# Fitting a two-helix minibinder to a response regulator receiver protein

Let's begin with the surface that the binder covered. On our target, a response regulator receiver protein from Methanomicrobiaceae, a helix offered hydrophobic side chains flanked by charged ones. Beside it ran a strand with backbone groups available for hydrogen bonding.

Here is the target: MHDKKILVVEDDAIISELIMWRLKDLGYANCKFVSSGEAAVEEARMMSPDLILMDVTLDGDLDGIDAIKEIKKFMPGVPFVYLSSHMENDIIERALETKPSGYIAKPFEDFELRMGIEIALMK

And here is the 67-residue starting binder: SRRAMEKLLAEIEAKLDYLQARYDSLAAILNGSGGEVREDAKRQMDDTAAQYNVTAFNEGLLLDIMA

Here is the predicted structure of the unmutated complex.
């Protein structure tokens, strides 16, 4: 069982449930889920996550890239992995400028989630 | 472990091979079709190419760790 704290940010309830189940199967017991960029910033302050899994496209005023930029103001070293169904070049370029530990296309395979977590938590 | 990383690398490379094969198959459909079938093939080709690019980005990150 892993003691790392993982914050999952996903506004699709079915996808979020799948991610949370996969994290449990991988042995991560300390996972928190939120469904908006605003909630992600608030939860990161309270939780101080070891890893953020961030949907790029979120409903509301903050998309996932903006939320990461806000979180980095108080946690500049926090590792994060983007999840996205949007494959537009300008969105990908904007996301990669934030230096993620991975960029995973939805739908994704189990190995891709495992890879993103392992890359992000290696130091 | 190193062995776990080598397994992940093999899985990533298999994904890249799959995406290349899918792209080639869609290109054949695009060249042989018109109308809605052609437009759908084009959309899937663009998506497949973007998936290839981000998967290659992830491979680069893993290779950097393994170096």
């Amino acid at each position: 069982m892993h003691d790392k704290k993982i914050l999952v940010v996903e506004d699709d309830a079915i996808i979020s449930e799948l991610i949370m189940w996969r994290l449990k199967d991988l042995g991560y017991a300390n996972c928190k889920f939120v469904s908006s960029g605003e909630a992600a910033v608030e939860e990161a302050r309270m939780m101080s996550p070891d890893l953020i899994l961030m949907d790029v496209t979120l409903d509301g005023d903050l998309d996932g890239i903006d939320a990461i930029k806000e979180i980095k103001k108080f946690m500049p070293g926090v590792p994060f992995v983007y999840l996205s169904s949007h494959m537009e070049n300008d969105i990908i370029e904007r996301a990669l400028e934030t230096k993620p530990s991975g960029y995973i296309a939805k739908p994704f395979e189990d190995f891709e989630l495992r890879m993103g977590i392992e890359i992000a938590l290696m130091k | 472990s190193r062995r776990a990383m080598e397994k992940l690398l093999a899985e990533i490379e298999a994904k890249l091979d799959y995406l290349q094969a899918r792209y080639d198959s869609l290109a054949a459909i695009l060249n042989g079709s018109g109308g809605e079938v052609r437009e759908d093939a084009k959309r899937q080709m663009d998506d497949t190419a973007a998936q290839y690019n981000v998967t290659a980005f992830n491979e680069g990150l893993l290779l950097d760790i393994m170096a």

The binder's first helix lay along target F111, M115 and M122, while its second followed the strand around target Y103 and reached I119. All the structures and binding effects here were computed, so take them as presumably sensible guesses rather than measurements.

## 1. Position 5

We start in the first helix, with M to Q at position 5. Predicted affinity rose sharply, and the mutation was carried forward. Glutamine rested against target M122, just as methionine had. Elsewhere, binder L8 reached target I119 and binder Q51 gained hydrogen bonds to the backbone of target A105 and P107, while the second helix lost some packing. A polar residue may have suited this edge of the site, but the unchanged local contact did not explain so large a gain.

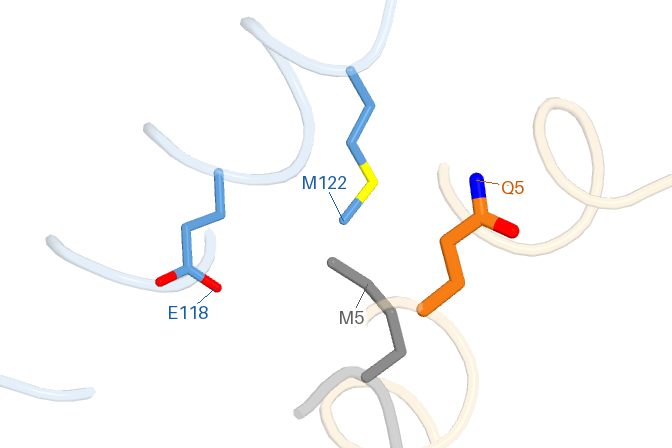
M to Q at position 5, with the old side chain in gray, the new one in orange, and target E118 and M122 in blue. These views use one predicted model apiece and draw its polar contacts as dashes; the discussion ignores those that don't recur across predictions.

## 2. Position 61

With L to A at position 61, in the second helix, the variant was predicted to bind much more weakly than the best design so far. Leucine had leaned on target S101, whereas alanine only grazed S101 and I119. A methyl group was probably too small to cover this patch.

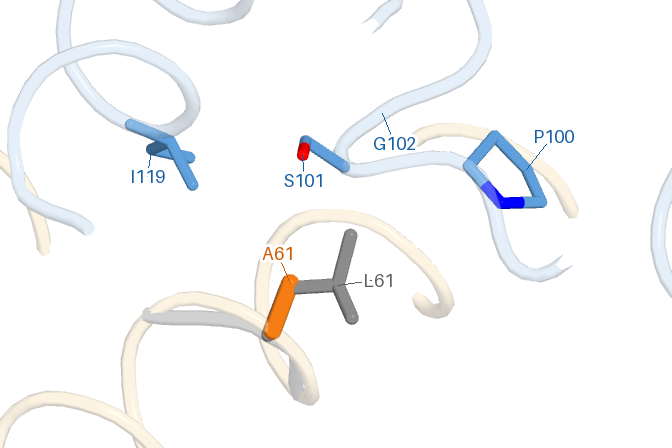
L to A at position 61, beside target P100, S101, G102 and I119.

## 3. Position 11

Back in the first helix came E to G at position 11, and predicted affinity fell. Glutamate had lain against target F111 and formed a salt bridge with target R114. Glycine lost the bridge and hardly reached the ring, and its flexibility may also have loosened the helix.

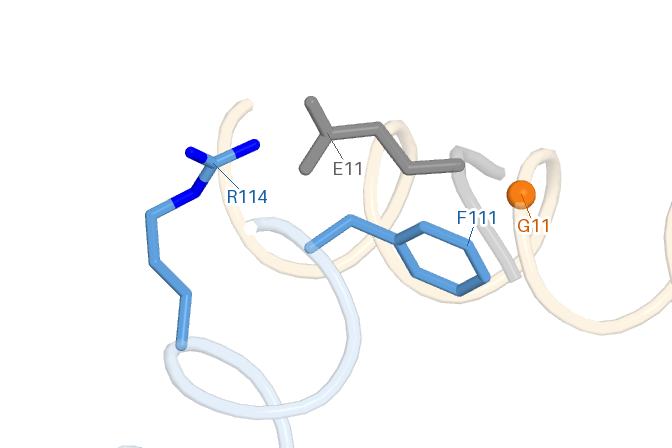
E to G at position 11, with target F111 and R114.

## 4. Position 11

What about E to M at position 11? This variant was predicted to bind more weakly. Methionine preserved the packing against target F111 but had no charge to pair with R114, which suggested that covering the ring was only part of glutamate's job.

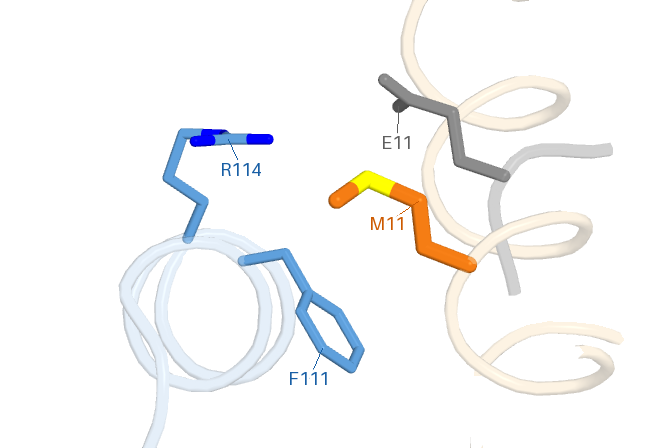
E to M at position 11, near target F111 and R114.

## 5. Position 65

Near the binder's end, I to G at position 65 left predicted affinity about the same and was not kept. Isoleucine had touched target M122 and K123, while glycine merely brushed M122. Binder Q51 also lost its hydrogen bonds to the target backbone. Either these contacts mattered little, or new ones, such as a hydrogen bond from binder Q5 to target E118, compensated.

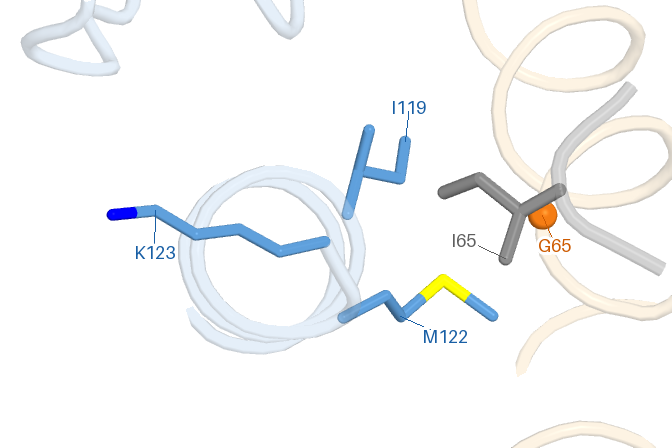
I to G at position 65, alongside target I119, M122 and K123.

## 6. Position 8

After L to V at position 8, predicted affinity fell steeply. From the first helix, leucine had spanned target M115 and I119, but valine reached only M115. Shorter reach and a poorer fit to helical geometry were plausible causes. Polar contacts disappeared too, including the salt bridge between binder K15 and target E109.

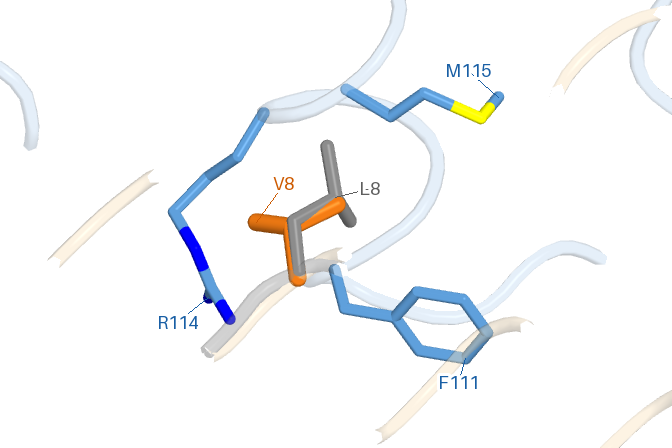
L to V at position 8, with the old binder laid onto the new pose, beside target F111, R114 and M115.

## 7. Position 58

Now consider N to L at position 58, in the second helix. The variant was predicted to bind far more weakly. Asparagine had hydrogen-bonded to the backbone of target Y103 while touching M115. Leucine is similar in size, but its side chain cannot make that bond. This explanation remained tentative, because the variant could not be placed reliably on the target.

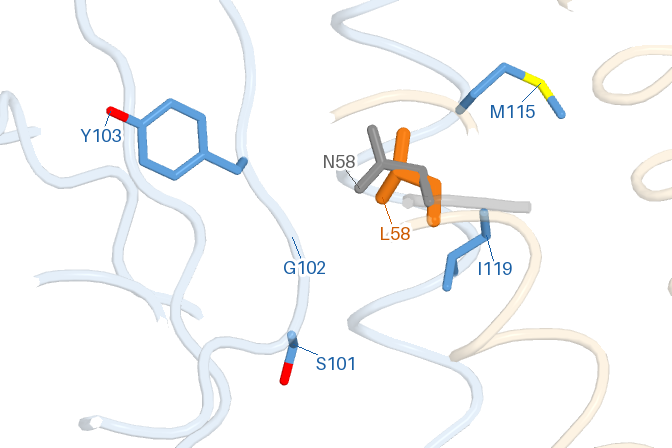
N to L at position 58, with target S101, G102, Y103, M115 and I119.

## 8. Position 62

One turn along, L to V at position 62 brought a large fall in predicted affinity. Leucine had covered target I119 and M122, and valine retained only I119. Binder Q51 also lost its hydrogen bonds to the target backbone. As at position 8, being hydrophobic was apparently insufficient without leucine's length and shape.

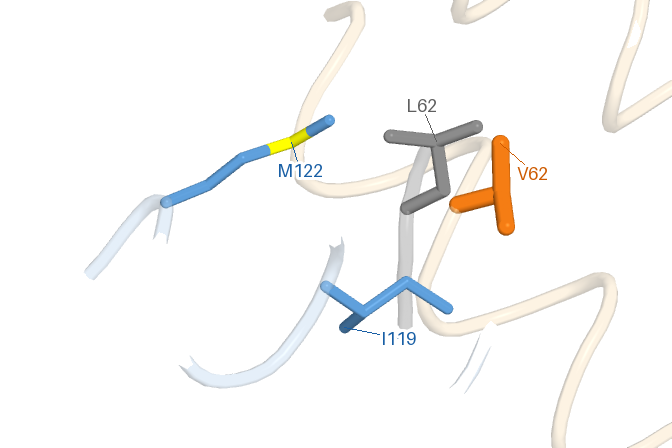
L to V at position 62, next to target I119 and M122.

## 9. Position 8

The variant carrying L to E at position 8 was predicted to bind much more weakly. Glutamate still touched target M115 and even formed a salt bridge with R114, but it lost I119 and sat close to the negative charge of target E118. That repulsion, plus the cost of partly burying a charge, probably outweighed the new bridge.

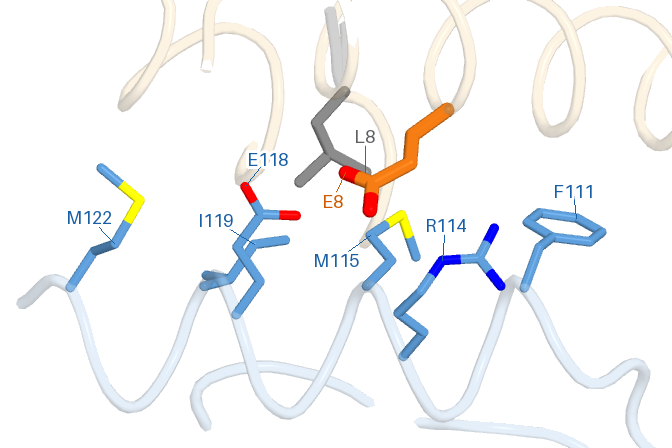
L to E at position 8, among target F111, R114, M115, E118, I119 and M122.

## 10. Position 28

Farther along the first helix, A to K at position 28 made no real difference to predicted affinity, so alanine stayed. Neither residue held a lasting contact with the target, and the added charge presumably faced solvent.

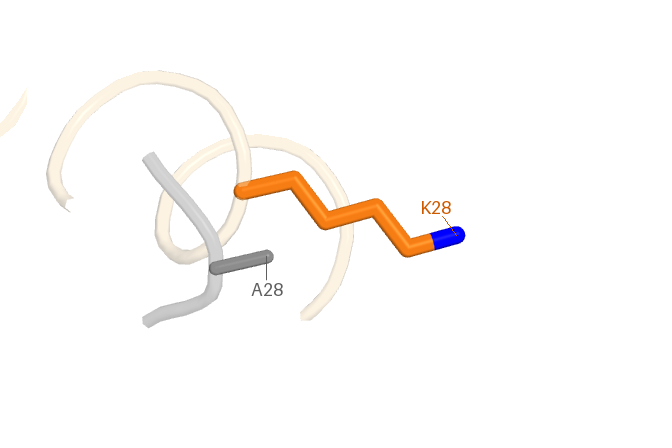
A to K at position 28, with no target residue near enough to be drawn.

## 11. Position 54

With V to A at position 54, predicted affinity rose, and this variant, still carrying Q5, became the best design so far. Valine had sat against target Y103 and A105, whereas alanine met Y103 and I104. Binder D47 also gained contact with target P107, and binder T55 with target M115, although binder L8 let go of that methionine. The smaller side chain may have let the second helix settle more snugly against the strand.

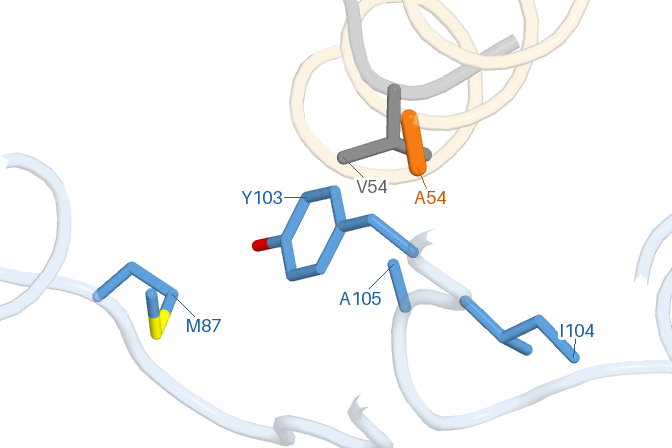
V to A at position 54, beside target M87, Y103, I104 and A105.

## 12. Position 11

On that background came E to Y at position 11, and predicted affinity fell sharply. Tyrosine lay against target F111, but the salt bridge to R114 was gone, again pointing to a need for negative charge. As with glycine and methionine here, binder K15 also lost its bridge to target E109, so the cause may not have been purely local.

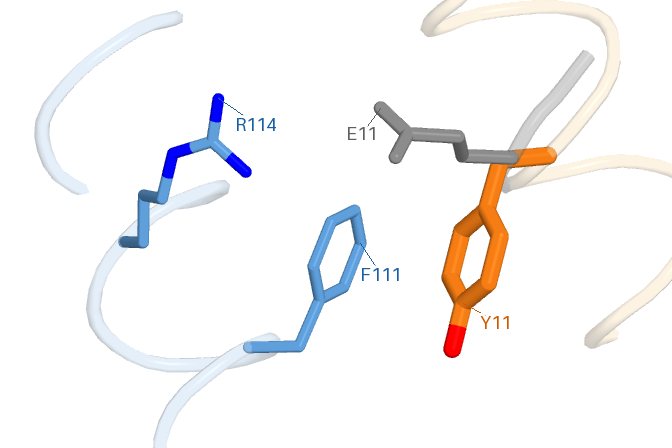
E to Y at position 11, with target F111 and R114.

## 13. Position 51

In the second helix, Q to I at position 51 gave a variant predicted to bind about as tightly, and glutamine was retained. Its hydrogen bond to the backbone of target P107 gave way to isoleucine packing against target E112, while binder I12 picked up target F111. The trade appeared roughly even.

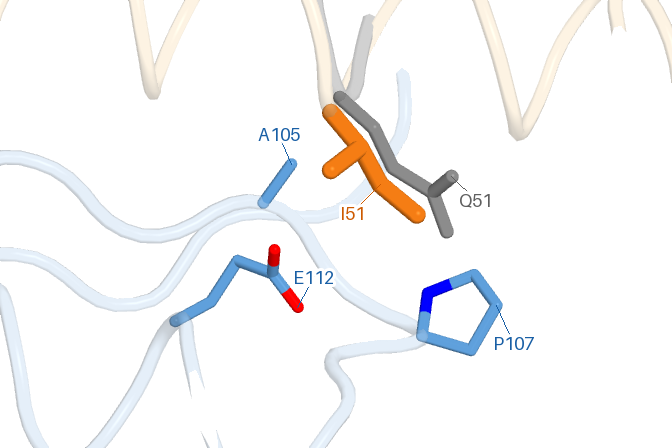
Q to I at position 51, near target A105, P107 and E112.

## 14. Position 4

Near the binder's beginning, A to Y at position 4 left predicted affinity essentially unchanged and was not carried forward. Alanine had made no consistent contact, whereas tyrosine hydrogen-bonded to target R114 and E118 and rested on the latter. Such exposed bonds may have done little more than replace bonds to water.

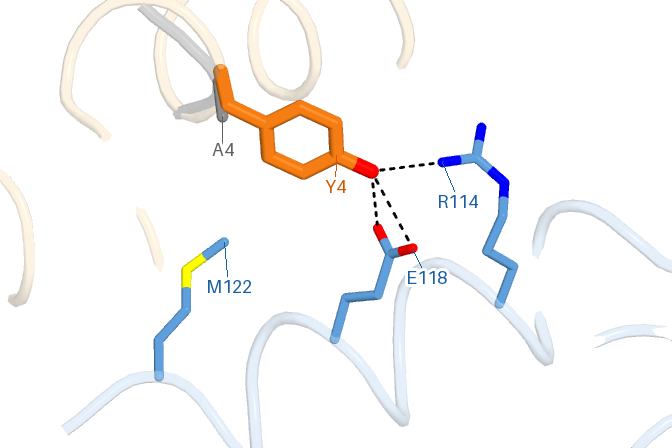
A to Y at position 4, alongside target R114, E118 and M122.

## 15. Position 58

Following N to G at position 58, the variant was predicted to bind more weakly. The hydrogen bond to target Y103 and the packing against M115 both vanished, leaving a glancing contact with I119. Binder A54 and T55 lost contacts as well, suggesting that asparagine had helped seat this stretch of helix.

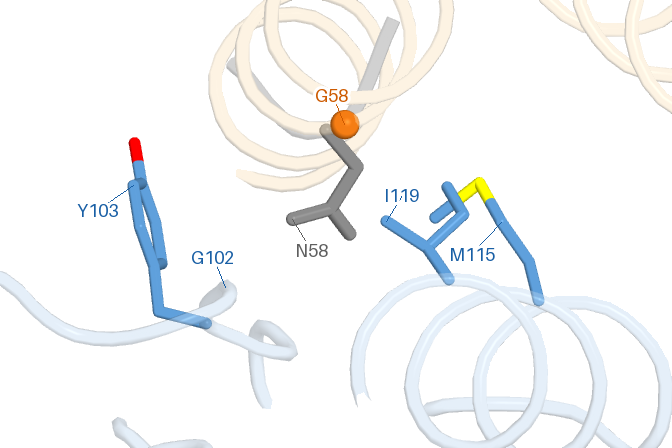
N to G at position 58, with target G102, Y103, M115 and I119.

## 16. Position 15

Then came K to H at position 15. The variant was predicted to bind more tightly, so H15 joined Q5 and A54 in the best design so far. Lysine had formed salt bridges with target E109 and E112 and touched F111. Histidine nestled against F111 and E112 and hydrogen-bonded to the latter. Along the same helix, binder L8 and I12 gained contact with target F111, and binder Y18 hydrogen-bonded to target E109. Better enclosure of the phenylalanine ring may have more than repaid the lost bridges.

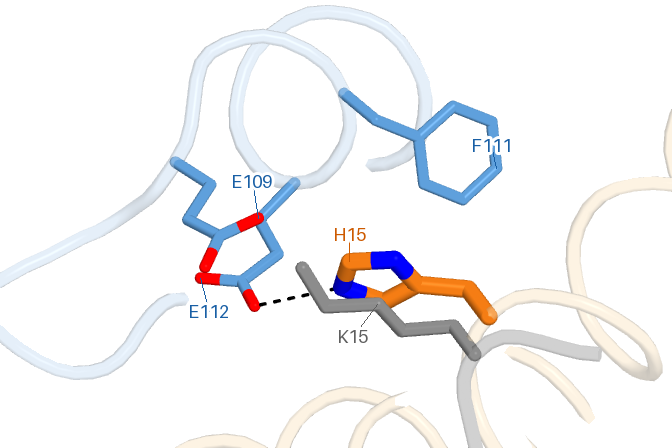
K to H at position 15, beside target E109, F111 and E112.

## 17. Position 22

With R to K at position 22, predicted affinity held about level, and arginine stayed. Both residues reached from the first helix to form a salt bridge with target E109, so either positive side chain seemed to serve.

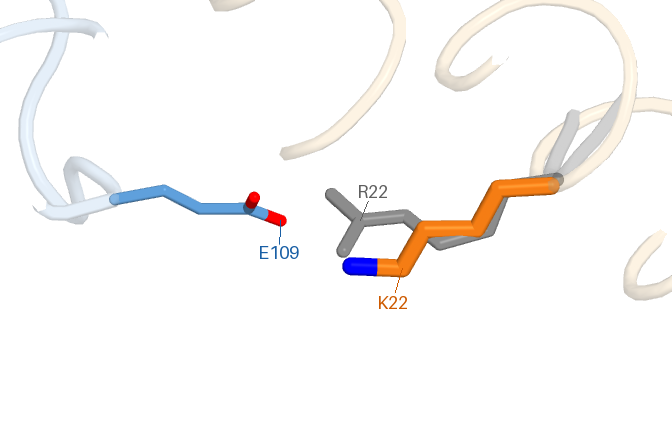
R to K at position 22, with target E109.

## 18. Position 58

And N to Y at position 58? Predicted affinity fell. Like asparagine, tyrosine hydrogen-bonded to the backbone of target Y103 and touched M115, and it also spread over G102, G116 and I119. Its neighbors, however, lost contacts: binder A54 with target I104, binder F57 with target L96, and binder L61 with target S101. The bulky ring probably displaced the helix, so size seemed to matter alongside hydrogen bonding.

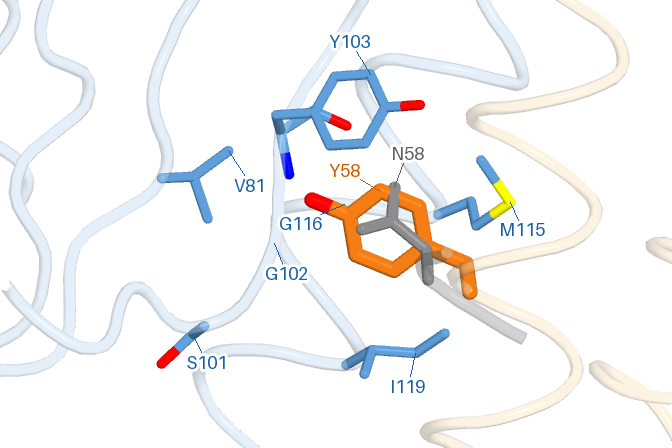
N to Y at position 58, among target S101, G102, Y103, M115, G116 and I119.

## What this target wants from a binder

The best design overall combined M to Q at position 5, V to A at position 54 and K to H at position 15. It was predicted to bind far more tightly than the start, with a confidently modelled interface.

Here is its sequence: SRRAQEKLLAEIEAHLDYLQARYDSLAAILNGSGGEVREDAKRQMDDTAAQYNATAFNEGLLLDIMA

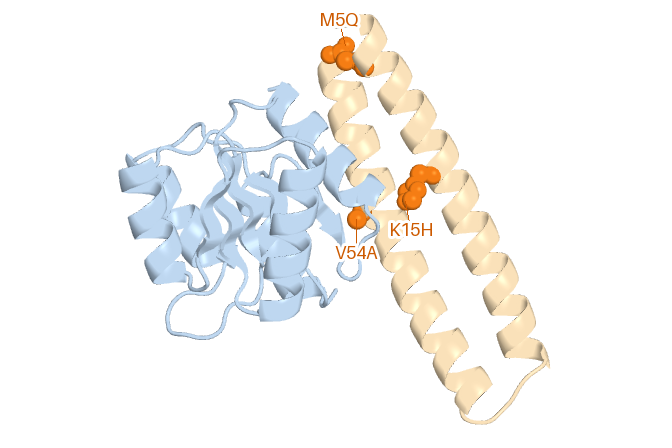
The whole final complex, with the target in pale blue, the binder in pale orange, and the side chains that differ from the start as orange spheres.

So what should you take away? On the binder's first helix, the predictions favored glutamine at position 5 beside target M122, with L8, I12 and H15 gathered around target F111. They also favored glutamate at position 11, opposite target R114.

On the second helix, they favored a small alanine at position 54 against the strand, and a compact asparagine at position 58 bonded to the backbone of target Y103. Leucine was preferred at position 61, by target S101, and at position 62, over target I119 and M122. Binder positions 4, 22, 28, 51 and 65 tolerated the mutations tried.

The predictions argued against shortening the interface leucines, placing a negative charge at position 8, removing the one at position 11, or making position 58 nonpolar, tiny or bulky. Extra contacts alone were no guarantee of higher predicted affinity, and the favored side chains appeared to be those that also let their neighbors fit.